# Reading a nanobody's interface with YgiN

The starting design is a nanobody (VHH) that rests its three CDR loops against a helical surface of the quinol monooxygenase YgiN from Bosea sp. AK1.

Target sequence: MPASLAERRYVVLVLFTVDPDQAEEFNELMTRSVDLVRSGPGNHCYDFNRDPADPNRFMLYEIFDDEAAWEVHHARPEIAELLRLIKPMQIGKPQRSVWSAPAAL

Starting nanobody: QVQLVESGGGLVQAGDSLRLSCAASGRNVLILNVGWFRQAPGKERERVASIRTFSSKTDYADSVKGRFTISRDNAKRTLYLQMNTLKPEDTAVYYCAATDILGNTYWGQGTQVTVSS

The predicted pose of the binder on its target:
């Protein structure tokens, strides 16, 4: 199936607020995880960003083929363990939202 | 897959210093711990020193504390072991090891260190 006929992409935006005492470890761990995610099937974008106005705030921008591709990614044992490791570094739950985007060229 | 290649081993005299290097290559693996192990003939492999990759916390075997220093250069993807005041009992094959987020350990081929009296 040619890529130009693909369905719309599945987009996830995640906002994190992190304990100031753990922000540097959170940043390092998440930054090092980027290549692991990008190497997975169905990922088109995985950008981990830090708020220049608040060093304890981070944003993750993800694009996958579709929801099924995201579910496969989210179920990877490495990702499950990463999420377990970063959970206690966060203040509250991360804010997650889902969006739809046109297929890229 | 992670590939680890050690270098810097050799024959030295007691009291000398050596610096071991471990070059890492490979991608798509999240490594949480890196370290050095050693195995003398007829003995089990033992941990010498390690670093937690995201906190830089180090740990050393009692037998090498104060004499050996583990360090790393992230830009070069290289792990180091500075071995000072070497003793004959430090004679062993030294292995670089990396442990990923799932607990899998990747090993180098090893480099021989021989310390003569």
């Amino acid at each position: 199936m040619p890529a130009s006929l693909a369905e719309r992409r599945y987009v996830v935006l995640v906002l994190f607020t992190v304990d100031p005492d753990q922000a540097e470890e959170f940043n390092e761990l998440m930054t090092r995880s980027v290549d692991l995610v990008r190497s997975g099937p169905g990922n088109h974008c995985y950008d981990f960003n830090r708020d220049p106005a608040d060093p304890n705030r981070f944003m993750l921008y993800e694009i996958f083929d579709d929801e099924a591709a995201w579910e496969v990614h989210h179920a990877r044992p490495e990702i499950a363990e990463l999420l377990r490791l970063i959970k206690p570094m966060q203040i509250g739950k991360p804010q997650r939202s889902v969006w739809s985007a046109p297929a890229a060229l | 897959q992670v590939q680890l290649v050690e270098s810097g081993g050799g024959l030295v005299q007691a009291g000398d210093s050596l610096r071991l290097s471990c070059a890492a290559s490979g991608r798509n693996v999240l490594i949480l711990n890196v370290g050095w192990f050693r195995q003398a003939p007829g003995k089990e492999r033992e941990r010498v020193a390690s670093i937690r990759t995201f906190s830089s916390k180090t740990d050393y075997a009692d037998s090498v504390k104060g004499r050996f220093t583990i360090s790393r250069d992230n830009a070069k993807r290289t792990l180091y072991l500075q071995m000072n005041t070497l003793k004959p009992e430090d004679t062993a094959v030294y292995y670089c090891a990396a442990t990923d987020i799932l607990g899998n350990t990747y090993w180098g081929q090893g480099t021989q260190v021989t310390v003569s009296s």

Numbering is sequential along each chain and follows no antibody scheme. All structures and effects on binding are computed, and none is measured.

In CDR1, N28 touches target S39, while L30 lies against target L29, R32 and S33. F54 in CDR2 covers target E25, E28 and L29. In CDR3, I101 meets target E78, E81, L82 and L85, and L102 meets target P77 and E78. Framework R72 sits near the like charge of target R32.

Each variant is built on and compared with the incumbent, the best design so far. Substitutions always refer to the binder.

## 1. F54P and D100E

What happens when F54P in CDR2 is paired with D100E in CDR3?

Prediction: The variant scores above the starting design and becomes the incumbent.

The compact proline keeps the contact with target E25, trading target E28 and L29 for M89. Neither acid at binder position 100 makes a steady contact. Elsewhere, the backbone of binder I31 gains a hydrogen bond to target R32, and binder N74 gains one to target E28. Proline may reshape the loop favorably, but neither substitution is tested alone.

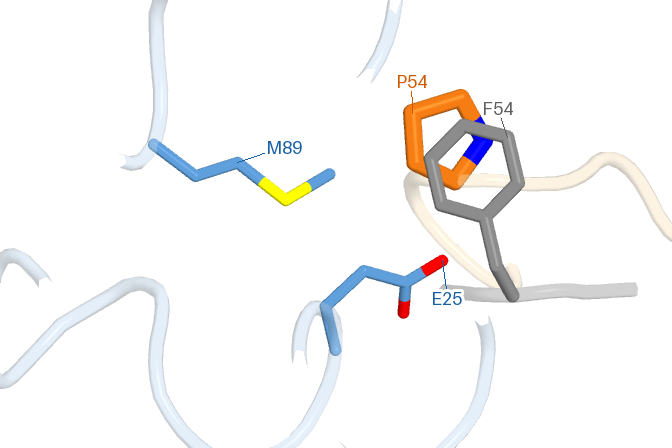
F54P beside target E25 and M89, with the old binder laid onto the new pose (old side chain gray, new one orange, target residues blue). These views use one predicted model apiece and draw its polar contacts as dashes; the discussion ignores those that don't recur across predictions.

## 2. N28G

How does the design respond to N28G, which removes a CDR1 side chain?

Prediction: Predicted binding is improved, and G28 is carried forward.

The asparagine only grazes target D35, L36 and S39. Glycine forms a backbone hydrogen bond to target D35, and binder L30 now also reaches target L36. A small, flexible residue probably lets the loop settle closer to the helix.

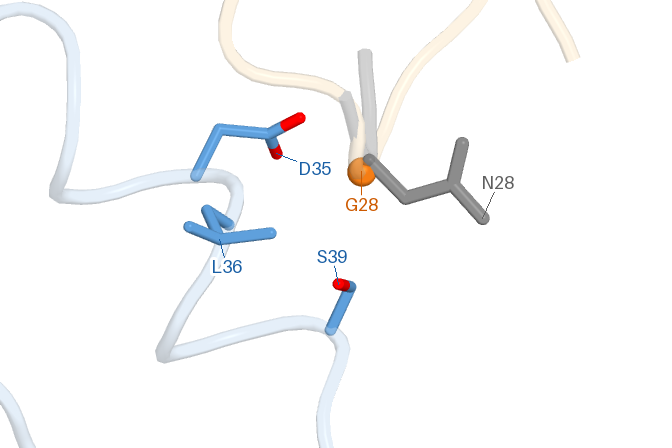
N28G near target D35, L36 and S39.

## 3. L30T

What follows from L30T, a smaller, polar residue in CDR1?

Prediction: The variant scores far below the incumbent.

Leucine spans target L29, R32, S33 and L36, whereas threonine yields no reliable pose. The two target leucines offer a hydrophobic patch that the shorter side chain probably cannot cover.

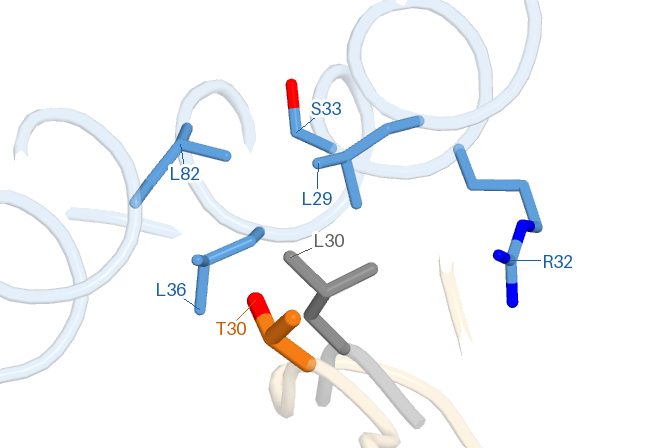
L30T laid onto the earlier pose, with target L29, R32, S33, L36 and L82.

## 4. L32V

And L32V, which shortens a CDR1 side chain but keeps it hydrophobic?

Prediction: This is a poorer predicted binder, so L32 stays.

Leucine reaches target L85, while valine has no steady partner. With one carbon fewer, it seems to fall short.

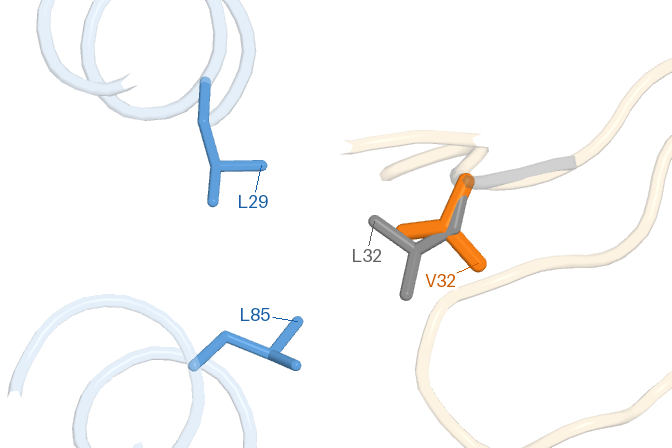
L32V near target L29 and L85.

## 5. R27L

What is the effect of exchanging charge for hydrophobicity in CDR1 with R27L?

Prediction: The substitution is predicted to weaken binding greatly.

Arginine lies against target D35 and forms a salt bridge with it. With leucine, the binder cannot be placed with confidence. Leucine offers the carboxylate no partner, which suggests that the charge pair helps anchor this loop.

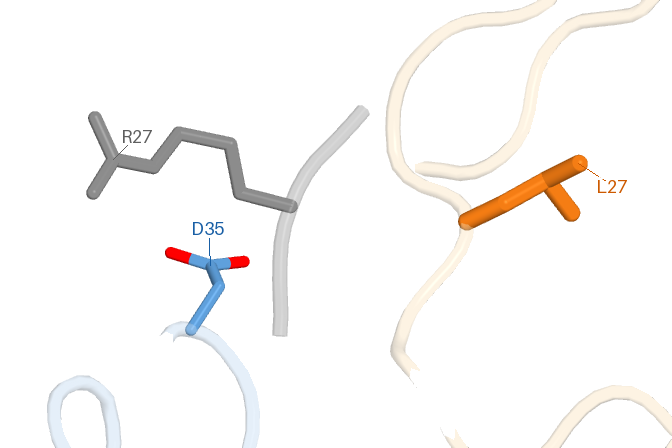
R27L laid onto the earlier pose, beside target D35.

## 6. G28N and S55G

Suppose G28N restores the CDR1 asparagine while S55G puts glycine in CDR2. What then?

Prediction: The pair is inferior by the score, and neither is kept.

Binder position 28 loses its backbone hydrogen bond to target D35, and the one from position 55 moves from target E25 to E28. Binder R27 switches its salt bridge from target D35 to E78, and binder L30 leaves target L29 and S33. New CDR2 contacts with target E28 and L29 apparently do not compensate. This agrees with variant 2, although S55G may share responsibility.

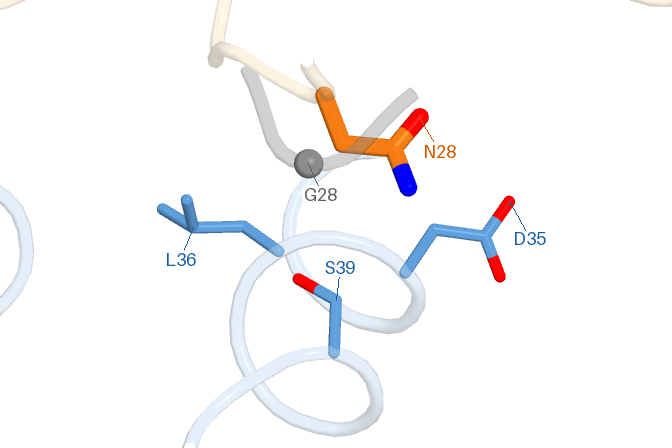
G28N near target D35, L36 and S39.

## 7. P54L and S56Y

How do two larger CDR2 residues, P54L and S56Y, fare together?

Prediction: Predicted binding is reduced, and the incumbent stands.

Leucine covers target E25, E28 and L29, much as the original phenylalanine does, instead of proline's E25 and M89. Tyrosine only brushes target E28, and serine's backbone hydrogen bond to target E25 disappears. Binder L32 also loses target L85. Either substitution could account for the decline.

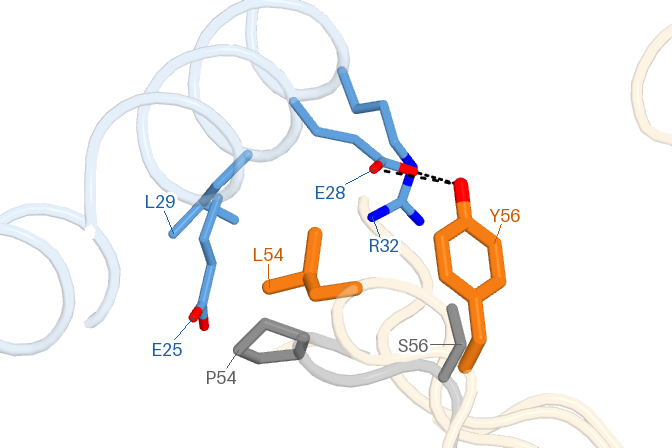
P54L and S56Y near target E25, E28, L29 and R32, with the old binder laid onto the new pose.

## 8. L102D

What does an acid do in CDR3, as L102D?

Prediction: The variant is far inferior by the score.

Leucine rests on target P77 and E78, but aspartate gives no dependable pose. It probably both forfeits nonpolar contact and brings negative charge close to target E78 and E81.

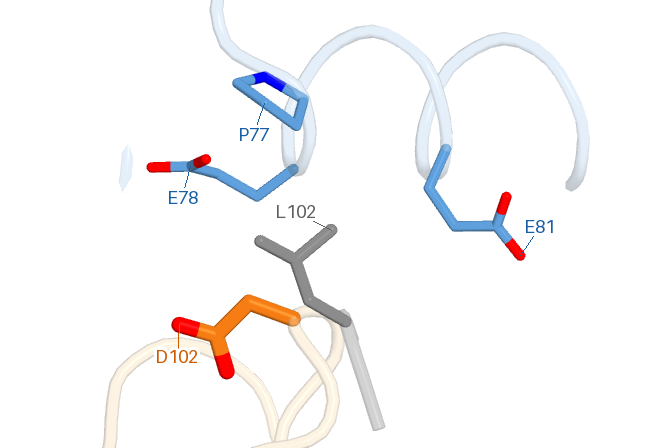
L102D near target P77, E78 and E81.

## 9. L102K

What about the opposite charge, L102K?

Prediction: It scores below the incumbent, though less severely than aspartate.

Lysine touches target E78 without forming a salt bridge, and loses target P77. Binder I101 slips off target L85, while binder N74 gains contact with target R32. Even beside acidic residues, leucine's nonpolar surface appears more useful than a complementary charge.

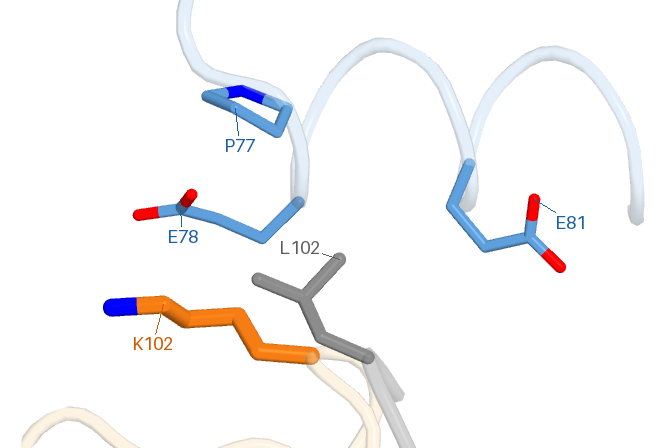
L102K near target P77, E78 and E81.

## 10. T53I

What comes of T53I, which replaces a CDR2 hydroxyl with hydrocarbon?

Prediction: The variant is a better predicted binder and becomes the incumbent.

Threonine hydrogen-bonds to target R32, whereas isoleucine leans against it. Framework N74 gains a hydrogen bond to that arginine, and binder P54 trades target M89 for E28 and L29. Binder I31 loses its backbone bond to target R32, and binder L32 loses its packing against target L85. Arginine has a long nonpolar stem, so a plausible reading is that isoleucine covers it while N74 serves the polar end.

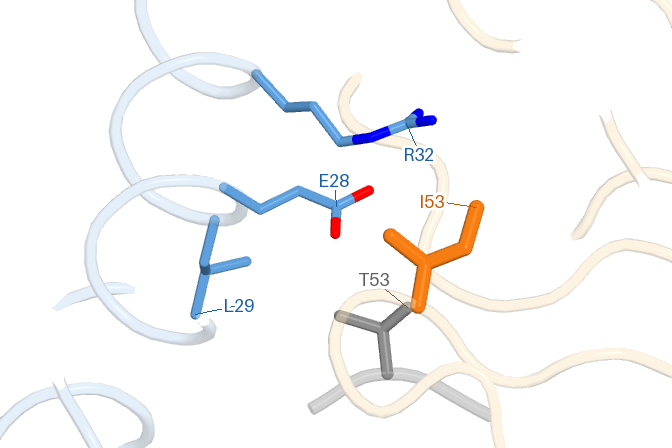
T53I near target E28, L29 and R32.

## 11. I31E

How does I31E, an acid in CDR1, affect the design?

Prediction: Predicted binding is sharply reduced.

Isoleucine makes only glancing contact with target R32, yet glutamate leaves the pose uncertain, despite the chance of pairing with that arginine. The contacts do not explain this, though isoleucine may support the loop's shape.

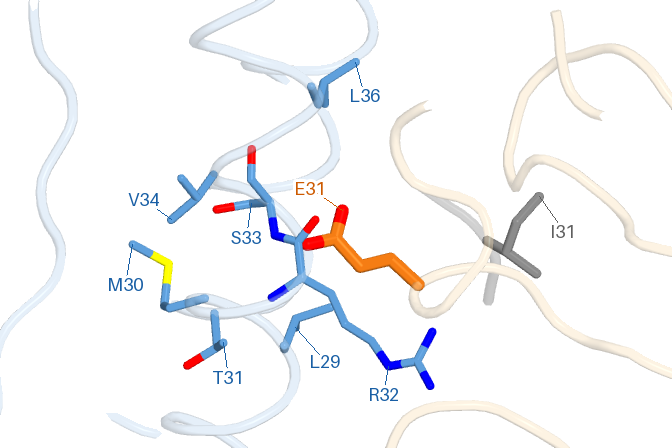
I31E laid onto the earlier pose, with target residues L29 to V34 and L36.

## 12. G28F

Where does G28F, an aromatic ring in CDR1, leave the design?

Prediction: It is a poorer predicted binder, and glycine remains.

Phenylalanine lies against target D35 and S39, but the backbone hydrogen bond to D35 is gone, as is binder R27's packing against that residue. Like asparagine, the ring may hold the backbone away from the helix.

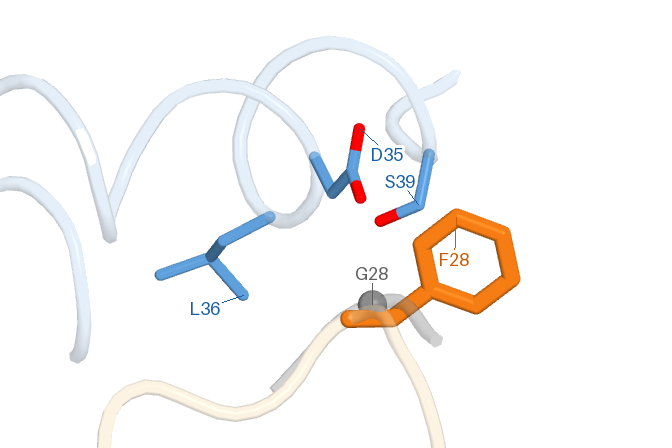
G28F near target D35, L36 and S39.

## 13. L32F and I101Y

What if both CDR1 and CDR3 receive a ring, through L32F and I101Y?

Prediction: Together they score far below the incumbent.

Binder L32 only skims target L29 and L85, while binder I101 fits against target E78, E81, L82 and L85. With both rings, no trustworthy pose emerges. Crowding is plausible, but cannot be assigned to either position.

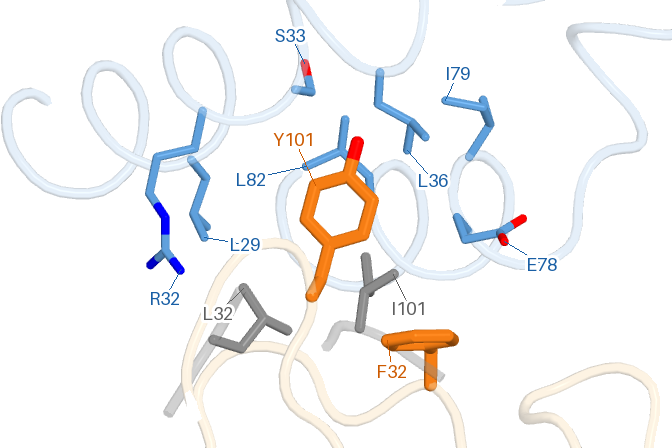
I101Y and L32F among target L29, R32, S33, L36, E78, I79 and L82.

## 14. R27H and I101H

How do histidines in CDR1 and CDR3, R27H and I101H, compare with the incumbent?

Prediction: The pair is predicted to weaken binding substantially.

The pose again becomes unreliable. Histidine is shorter than arginine and mostly neutral, so it is probably a poor partner for target D35. It is also more polar than the isoleucine facing target L82 and L85. The two effects cannot be separated here.

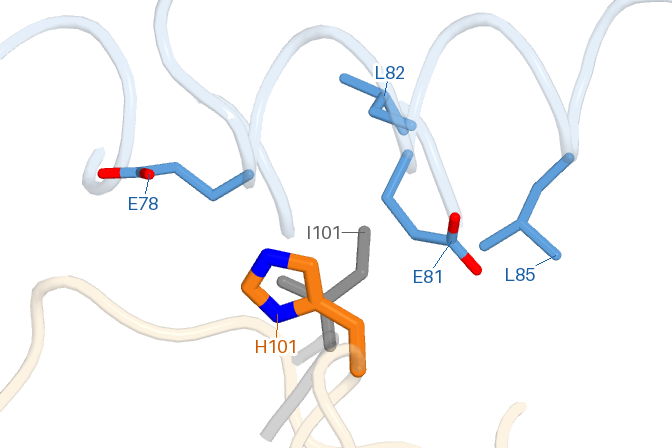
I101H near target E78, E81, L82 and L85.

## 15. R27V and L102V

And valines in those two loops, R27V and L102V?

Prediction: The variant is markedly inferior by the score.

V102 preserves leucine's contacts with target P77 and E78. V27 scarcely reaches target D35, so the salt bridge vanishes, and binder G28's backbone bond goes too. Variant 5 makes position 27 the likelier cause, although L102V may contribute.

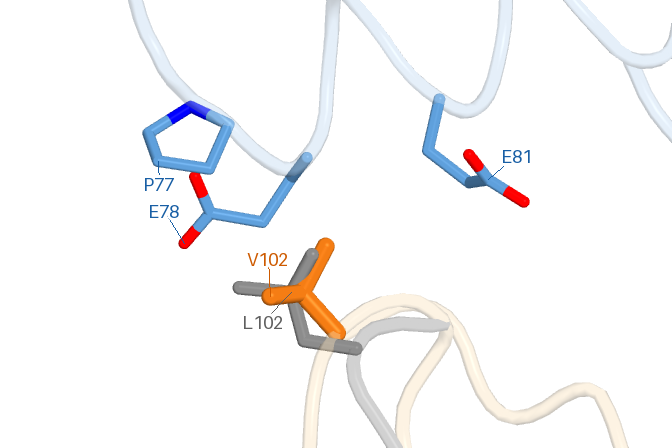
L102V near target P77, E78 and E81.

## 16. L102I

What happens with L102I, which swaps the CDR3 leucine for its isomer?

Prediction: It scores below the incumbent, so leucine is retained.

Both side chains touch target P77 and E78. However, binder E100 now lies near the like charge of target E78. Branching closer to the backbone may shift the loop and introduce repulsion.

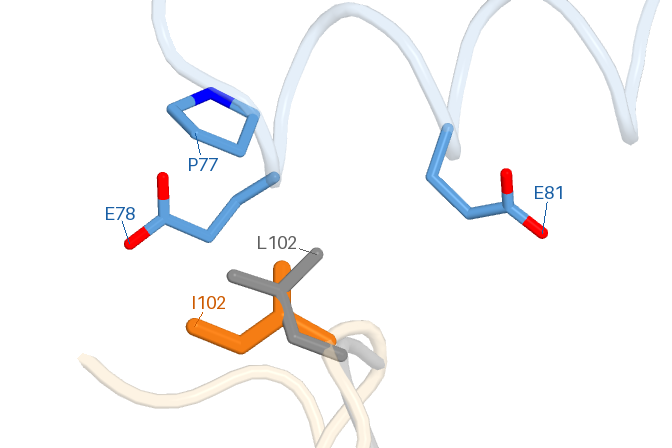
L102I near target P77, E78 and E81.

## The resulting design

The best design is variant 10, carrying N28G, T53I, F54P and D100E. It scores far above the start, with a moderately confident predicted interface.

Final nanobody: QVQLVESGGGLVQAGDSLRLSCAASGRGVLILNVGWFRQAPGKERERVASIRIPSSKTDYADSVKGRFTISRDNAKRTLYLQMNTLKPEDTAVYYCAATEILGNTYWGQGTQVTVSS

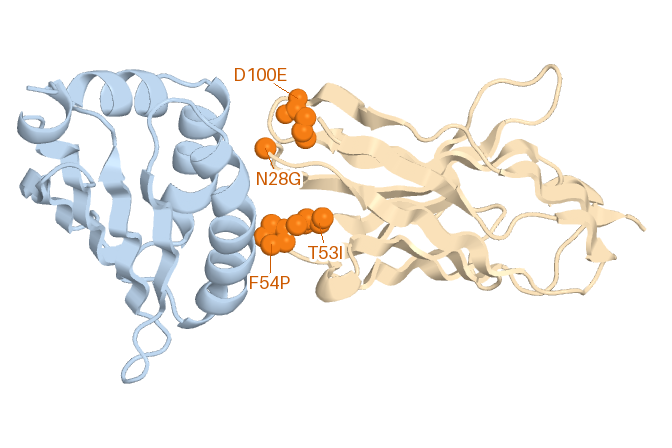
The whole final complex, with the target pale blue, the binder pale orange and side chains that differ from the start as orange spheres.

## What this target wants

In CDR1, the predictions favor arginine at 27 to pair with target D35, glycine at 28 to bring the backbone to the same acid, and leucine at 30 to cover target L29 and L36. They also favor keeping binder I31 and L32, despite their sparse contacts.

In CDR2, they favor isoleucine at 53 against target R32. Binder P54 sits on target E25, E28 and L29, though its own contribution is never isolated. The framework takes part too: N74 hydrogen-bonds to target E28 and R32, and R72 forms a salt bridge with target E28 while remaining near the like-charged R32.

In CDR3, they favor leucine at 102 against target P77 and E78, even over isoleucine. Binder I101 covers target L82 and L85, and its replacements score lower, though only in paired substitutions.

The predictions argue against losing the charge at binder position 27, adding bulk at 28, shrinking 30 or 32, and placing an acid at 31 or either charge at 102. Although this surface is rich in charged residues, it appears to favor a few well-placed polar links amid closely fitting aliphatic side chains.